# An antibody Fv against a DjlA-type domain

## The starting design

The starting Fv sat across a mostly helical surface, with VL doing most of the touching and VH resting against one edge. Its target was a co-chaperone DjlA N-terminal domain-containing protein from Pantoea sp. ICBG 1758. Every structure and outcome here was computed, and no affinity was measured.

Target: MRVSDLTLMEFIARINVMNLALFANGEVNEDLKPAITELIEALDLSEEGRFLCRKLMSRQQAELERDFHTALDQLFFSLEPVADWPNMAHRVQVIYMVLVEEKGELTESEITLAQELAETLALDVDYYLDRTD

Starting design: VH: EVQLQESGPSLVKPSQTLSLTCSVTGDSITKNFWSWIRKFPGNKLEYMGYISYNGNTYYHPSLKSRISITRDTSKNQYYLQLNSVTTEDTATYYCARGNLDYWGQGTSVTVSS VL: DIVLTQSPATLSVTPGDSVSLSCRASQSVSVLLHWYQQKSHESPRLLIKYESYRASGIPSRFSGSGSGTDFTLSINSVETEDFGMYFCQQAFSLPFTFGGGTKLEIK

A model of the two together, with the target as the first chain:
């Protein structure tokens, strides 16, 4: 999927949940960086898209490191409009789930954030947490 | 090049409906979001709402009871209706592409009896 | 709603001066802060996207920086065509909001 095929809202939402997964346990999970890089490279971003991606990732990571709970609240607040588009919401939830499931069993924090994300996106989290693969 | 052009009446009486058209060239309104913004006397800008690529809408909460944004994809046009206007709705109205990177020239609307 | 406060309200300068315009957000808007120029009887023109990404066709004398809540538009060596209104706008949360503007005028 190319960036020209996404709205700005969906592009930002995807980056936000990549950061959510990266910090799901309270600090950067370095093991997820290759998977995140692969997801971003698959978008085949324009120069503007690459700039926004780098800038958004860097700023959000810095905010999560400085004040995790405040940054997390702001992240979820920014995702609220996505709930009005169920297909976009589903795709955004799936990105989070794929990343946190990369290493196998989910931590308690990863499950809690999956639940909060699904609630924010007006999705049924049981659909996503019952997946085992 | 993307171009947007507003059209509609310049004078509307209180309690009537303001109706404006945005004509888009150089891009398809079935891609991206398409916004309405207004600028009040005194240079205050207000984001009014949008219509998305699939026809869904967002409206500013203060306008939600009175505003409607629609489109005609065959004409590549989208529209603003603002019901029950008052003198406080006097403003220059702009249409703009979703990221507000392209704006129309604006149309001045006065609400007066 | 996220409030954007621009300062100063008016900035009087001579062509060739370098200036900085401030925009402060009531909460973090991350990098989703844009800058527009509006000259008399014209529509707004996008200058800077995403805090610091210069829009196509915008001269390099315009630049932006920010910290998530405090943002600056800098104009290096102001030219006569730069006089007019400057607005910041956040795209972090709906409704999108604008600052009250800074008028850049000739001294």
């Amino acid at each position: 999927m190319r960036v020209s095929d996404l709205t700005l809202m969906e592009f930002i939402a995807r980056i936000n949940v990549m950061n959510l997964a990266l910090f799901a346990n309270g600090e950067v999970n370095e093991d997820l960086k290759p998977a995140i890089t692969e997801l971003i490279e698959a978008l085949d971003l324009s120069e503007e898209g690459r700039f926004l991606c780098r800038k958004l990732m860097s700023r959000q990571q810095a905010e999560l490191e400085r004040d995790f709970h405040t940054a997390l609240d702001q992240l979820f607040f920014s995702l609220e409009p996505v709930a009005d588009w169920p297909n976009m919401a589903h795709r955004v939830q799936v990105i989070y789930m794929v990343l946190v499931e990369e290493k196998g069993e989910l931590t308690e924090s990863e499950i809690t954030l999956a639940q909060e994300l699904a609630e924010t996106l007006a999705l049924d989290v049981d659909y996503y947490l019952d997946r085992t693969d | 090049e993307v171009q947007l052009q507003e059209s509609g009446p310049s004078l509307v009486k209180p309690s009537q409906t303001l109706s404006l058209t945005c004509s888009v060239t150089g891009d398809s309104i079935t891609k991206n979001f398409w916004s309405w913004i207004r600028k009040f006397p005194g240079n205050k800008l207000e984001y009014m709402g949008y219509i998305s690529y699939n026809g869904n809408t967002y409206y500013h909460p203060s306008l939600k009871s009175r505003i409607s944004i629609t489109r005609d994809t065959s004409k590549n046009q989208y529209y603003l209706q603002l019901n029950s206007v008052t003198t406080e709705d006097t403003a220059t109205y702009y249409c703009a592409r979703g990221n507000l990177d392209y704006w129309g020239q604006g149309t001045s609307v006065t609400v007066s009896s | 709603d996220i409030v954007l406060t621009q300062s100063p309200a008016t900035l009087s300068v001579t062509p060739g001066d370098s200036v900085s315009l401030s925009c402060r957000a009531s909460q973090s808007v991350s990098v989703l802060l844009h800058w527009y120029q509006q000259k008399s009887h014209e529509s707004p023109r996008l200058l800077i996207k995403y805090e610091s990404y210069r829009a196509s066709g915008i001269p390099s004398r315009f630049s932006g920086s920010g910290s998530g809540t405090d943002f600056t538009l800098s104009i290096n060596s102001v030219e006569t065509e730069d006089f007019g209104m400057y607005f910041c706008q956040q795209a972090f949360s709906l409704p999108f909001t604008f600052g009250g503007g800074t008028k850049l005028e000739i001294k």

Numbering runs sequentially along each chain, and residues without a VH or VL label belong to the target.

VL Lys49, Tyr50 and Tyr53 gathered around Glu48, while VL Glu51 paired with Lys55 and Arg59. The third VL loop lay along Gln74, Phe77, Ser78 and Pro81, and several VH side chains leaned on Trp85. Each round was compared with the incumbent, the best design up to that point.

## Round 1: VH S52T, VL S30P and VL Y50F

With these three swaps, predicted binding was far weaker, and no reliable pose emerged. VH Ser52 had only grazed Trp85. VL Tyr50 had hydrogen-bonded to Glu48, which phenylalanine's side chain cannot do, and proline may have strained the backbone that bonded VL Ser30 to Arg59.

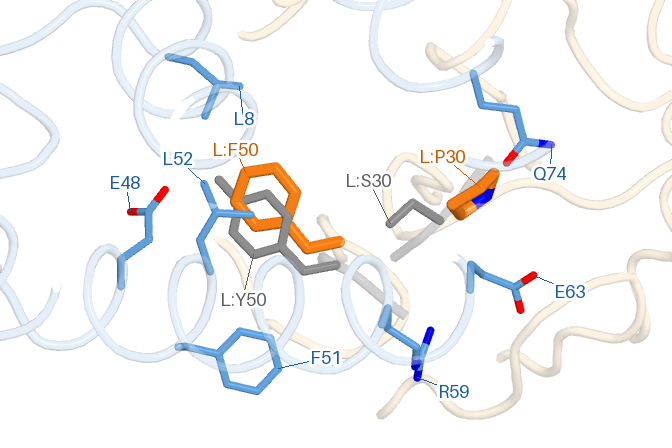
VL Y50F and S30P near Glu48, Leu52 and Arg59, with old side chains gray, new ones orange and target residues blue. Throughout, dashed lines are the polar contacts of just the one model drawn; a bond that most other predictions lack is treated as absent in the text.

## Round 2: VH Y50M, VL Y50I and VL Y53G

This set came out far behind in the prediction. The model could not place it confidently, but what it gave up was clear: the VH ring against Trp85 and both VL rings over Glu48, Phe51 and Leu52.

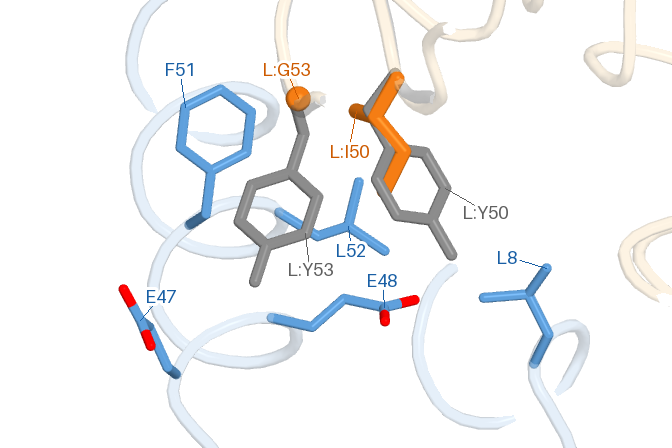
VL Y50I and Y53G laid onto the incumbent's pose, beside Glu48, Phe51 and Leu52.

## Round 3: VH F33L, VH S52D and VL L94R

Together these were predicted to improve binding, and all were carried forward. VL Leu94 had packed against Pro81, whereas the long, positive arginine formed a salt bridge with Asp84. VH Leu33 lost the phenylalanine's contacts with Met9 and Trp85, and VH Asp52, like the serine, only brushed Trp85. Elsewhere, VL Glu51 and Ser52 gained contacts with Lys55. The new charge pair was a plausible cause, though untested alone.

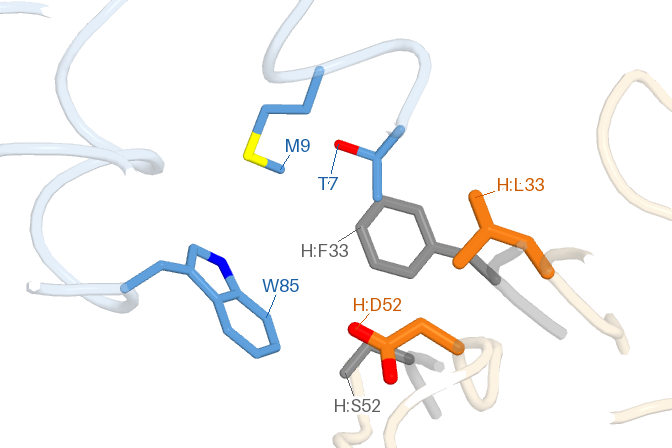
VH F33L and S52D beside Thr7, Met9 and Trp85.

## Round 4: VH D52I, VL S93F and VL R94K

The predicted effect was strongly negative, leaving no trustworthy pose. VH Asp52 had contributed little contact. Lysine kept the charge at VL 94 but may have reached Asp84 less well, and phenylalanine may have been too bulky where VL Ser93 met Phe77.

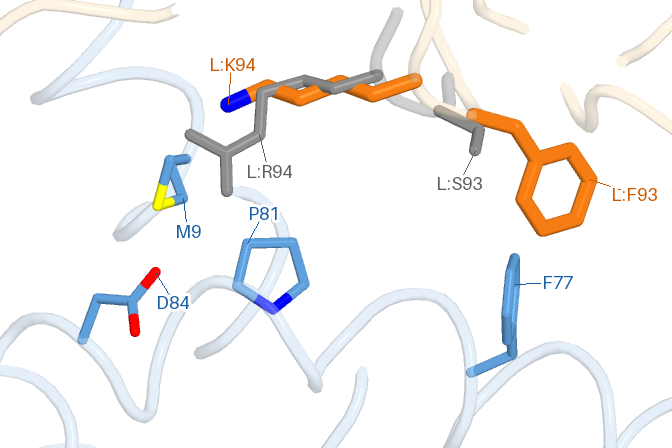
VL R94K and S93F near Phe77, Pro81 and Asp84.

## Round 5: VH D52K, VL V31I and VL Y50N

This variant was expected to be a much weaker binder, and its placement was uncertain. It reversed a charge near Trp85 and enlarged the valine nestled against Lys55, Leu56 and Arg59. Asparagine was also probably too short to replace VL Tyr50 against Glu48 and Leu52.

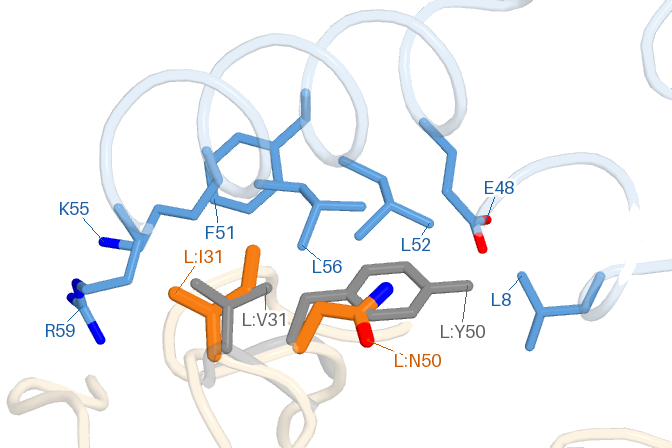
VL Y50N and V31I laid onto the incumbent's pose, near Glu48, Leu52, Lys55 and Arg59.

## Round 6: VL K49N

On its own, this swap was predicted to impair binding. The framework lysine had both packed against Glu48 and formed a salt bridge with it. The shorter, neutral asparagine hardly reached it, suggesting that length and positive charge mattered here.

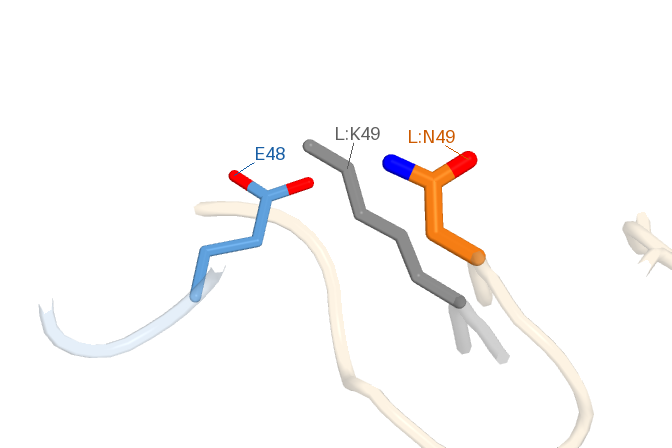
VL K49N beside Glu48.

## Round 7: VL V31L, VL L32I and VL S93M

The trio came out behind in the prediction. VL Leu31 and Ile32 kept the old contacts and each added Leu52, while VL Met93 still touched Phe77. However, VL Glu51 and Ser52 lost their hold on Lys55. The extra hydrophobic packing may have come at the expense of those polar contacts.

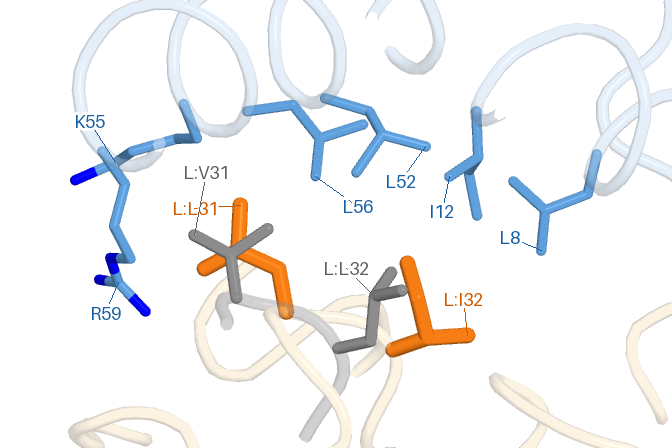
VL V31L and L32I among Ile12, Leu52, Lys55, Leu56 and Arg59.

## Round 8: VH Y53H, VL L32V and VL S93R

Predicted binding was weaker with this combination. VL Arg93 kept the Phe77 contact and added a hydrogen bond to its backbone, packing on Pro81 and a salt bridge with Glu80. But the smaller VH His53 left Thr7, VL Val32 scarcely reached Ile12, and VL Phe92 lost Phe77. Those losses apparently outweighed the new bonds.

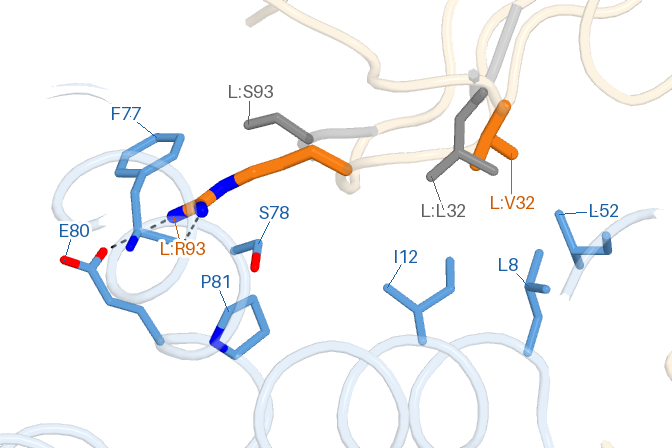
VL S93R and L32V with Ile12, Phe77, Glu80 and Pro81.

## Round 9: VL L32F, VL Y50F and VL Y53E

These swaps were predicted to impair binding severely, and no dependable pose was found. They put a larger side chain by Ile12, removed the hydroxyl that bonded to Glu48, and introduced a negative charge that Glu48 would probably repel.

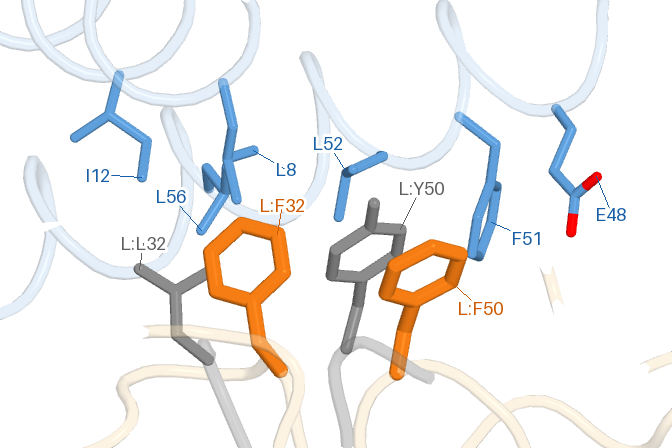
VL Y50F and L32F near Ile12, Glu48 and Leu52.

## Round 10: VL F92M

The predicted effect of this single swap was negative. Phenylalanine had covered Phe77 and Ser78, whereas methionine held only Ser78. A backbone hydrogen bond from VL Gly66 to Arg59 returned, but seemingly could not make up for the lost aromatic packing.

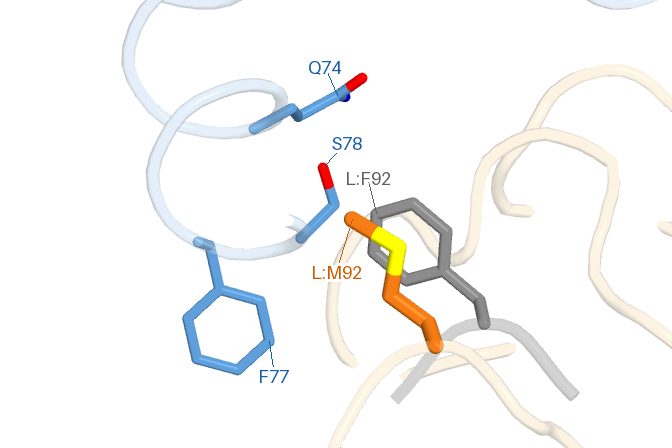
VL F92M beside Gln74, Phe77 and Ser78.

## Round 11: VL S93G

This variant came out ahead in the prediction and became the incumbent. Glycine gave up most of the serine's contact with Phe77, yet hydrogen bonds appeared elsewhere: VH Asp52 to Trp85, VL Ser28 to Glu63, and the VL Gly66 backbone to Arg59. Removing the side chain may have let the whole Fv settle more comfortably.

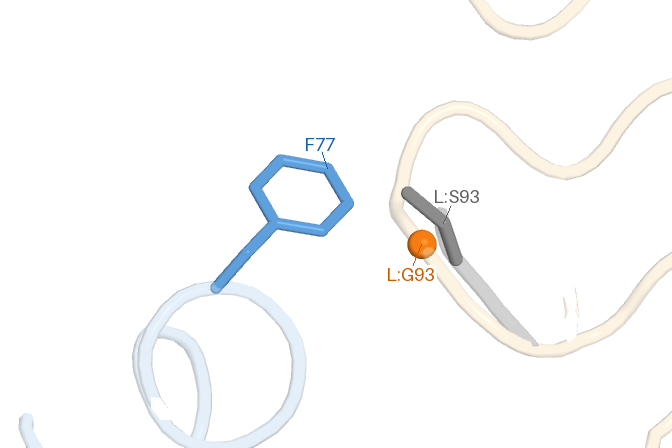
VL S93G beside Phe77.

## Round 12: VH Y53S, VL Q27N and VL Y53N

Predicted binding was much weaker, with no convincing pose. Each swap shortened a contacting side chain: VH Tyr53 had packed on Thr7, VL Gln27 had hydrogen-bonded to Gln74, and VL Tyr53 had covered Glu48 and Phe51.

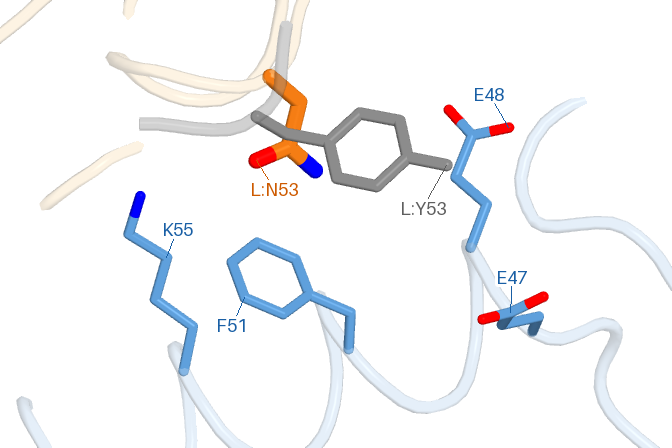
VL Y53N near Glu48, Phe51 and Lys55.

## Round 13: VH Y53L, VL Y50H and VL Y53R

The prediction put this set far behind and left its pose unresolved. Leucine replaced the ring on Thr7. Histidine and arginine could in principle bond to Glu48, but perhaps could not reproduce the VL tyrosines' broad packing on Phe51 and Leu52.

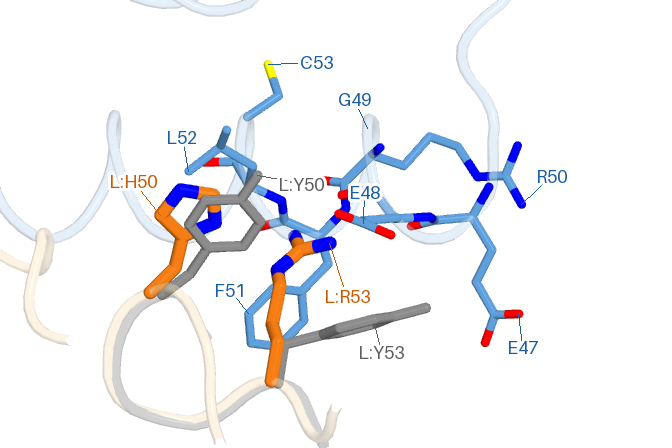
VL Y50H and Y53R laid onto the incumbent's pose, by Glu48, Phe51 and Leu52.

## Round 14: VH N56D, VL Y53I and VL F92K

This design was expected to be a far weaker binder and could not be placed reliably. VH Asn56 had only skimmed Trp85, so the likelier causes were the lost VL rings, one over Glu48 and Phe51, the other over Gln74, Phe77 and Ser78.

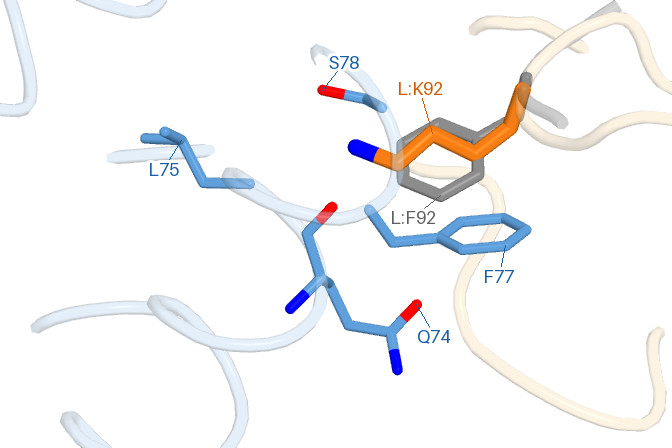
VL F92K laid onto the incumbent's pose, near Gln74, Phe77 and Ser78.

## Round 15: VH Y53W, VL Q27F and VL S30Q

Predicted binding was stronger, and all three swaps were kept. The broader VH Trp53 retained Thr7 and reached Trp85 and Met88. VL Phe27 traded a hydrogen bond to Gln74 for packing on Gln74 and Phe77. VL Gln30 preserved the backbone bond to Arg59, packed against Leu56 and Gln60, and hydrogen-bonded to the latter. Each extended the contact surface, so none could be singled out.

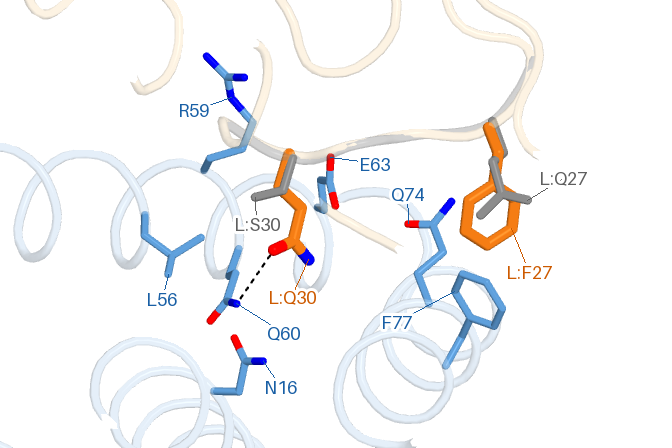
VL S30Q and Q27F with Leu56, Arg59, Gln60, Gln74 and Phe77.

## Round 16: VH Y50V, VL Y50F and VL Y53N

The predicted effect was sharply negative, without a credible pose. The swaps removed a VH ring from Trp85, the VL hydroxyl bonded to Glu48, and the VL ring on Phe51. Their separate costs remained unknown.

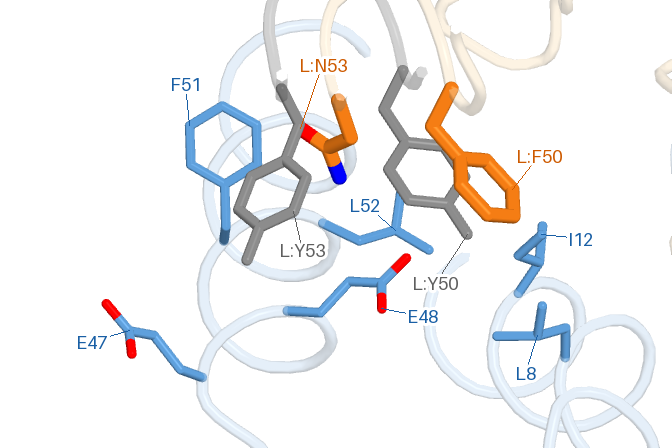
VL Y50F and Y53N near Leu8, Glu48, Phe51 and Leu52.

## The resulting design

The best design came from round 15 and carried VH F33L, S52D and Y53W with VL Q27F, S30Q, S93G and L94R. Its interface was modelled confidently, and its predicted binding was far stronger than the starting design's.

Final design: VH: EVQLQESGPSLVKPSQTLSLTCSVTGDSITKNLWSWIRKFPGNKLEYMGYIDWNGNTYYHPSLKSRISITRDTSKNQYYLQLNSVTTEDTATYYCARGNLDYWGQGTSVTVSS VL: DIVLTQSPATLSVTPGDSVSLSCRASFSVQVLLHWYQQKSHESPRLLIKYESYRASGIPSRFSGSGSGTDFTLSINSVETEDFGMYFCQQAFGRPFTFGGGTKLEIK

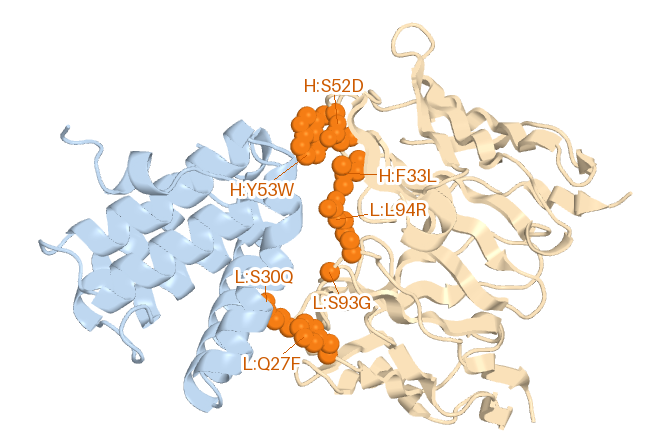
The final complex, with the target pale blue, the binder pale orange and side chains changed from the start as orange spheres.

## What this target wants

Around Glu48, Phe51 and Leu52, the predictions favored a long positive side chain at VL 49 and tyrosines at VL 50 and 53. Every variant replacing either tyrosine fell far behind, although always alongside other swaps.

Near Phe77, they favored an aromatic ring at VL 92 and glycine at VL 93, both supported by single swaps. Support from combined swaps extended to arginine at VL 94 facing Asp84, phenylalanine at VL 27, glutamine at VL 30 reaching Gln60, and tryptophan at VH 53 spanning Thr7, Trp85 and Met88. The best design also kept VL Glu51 against Lys55 and Arg59, with VL Val31 and Leu32 providing compact packing.

The predictions weighed against stripping rings from the interface, putting bulk at VL 93, and adding contacts in one place while loosening established ones elsewhere.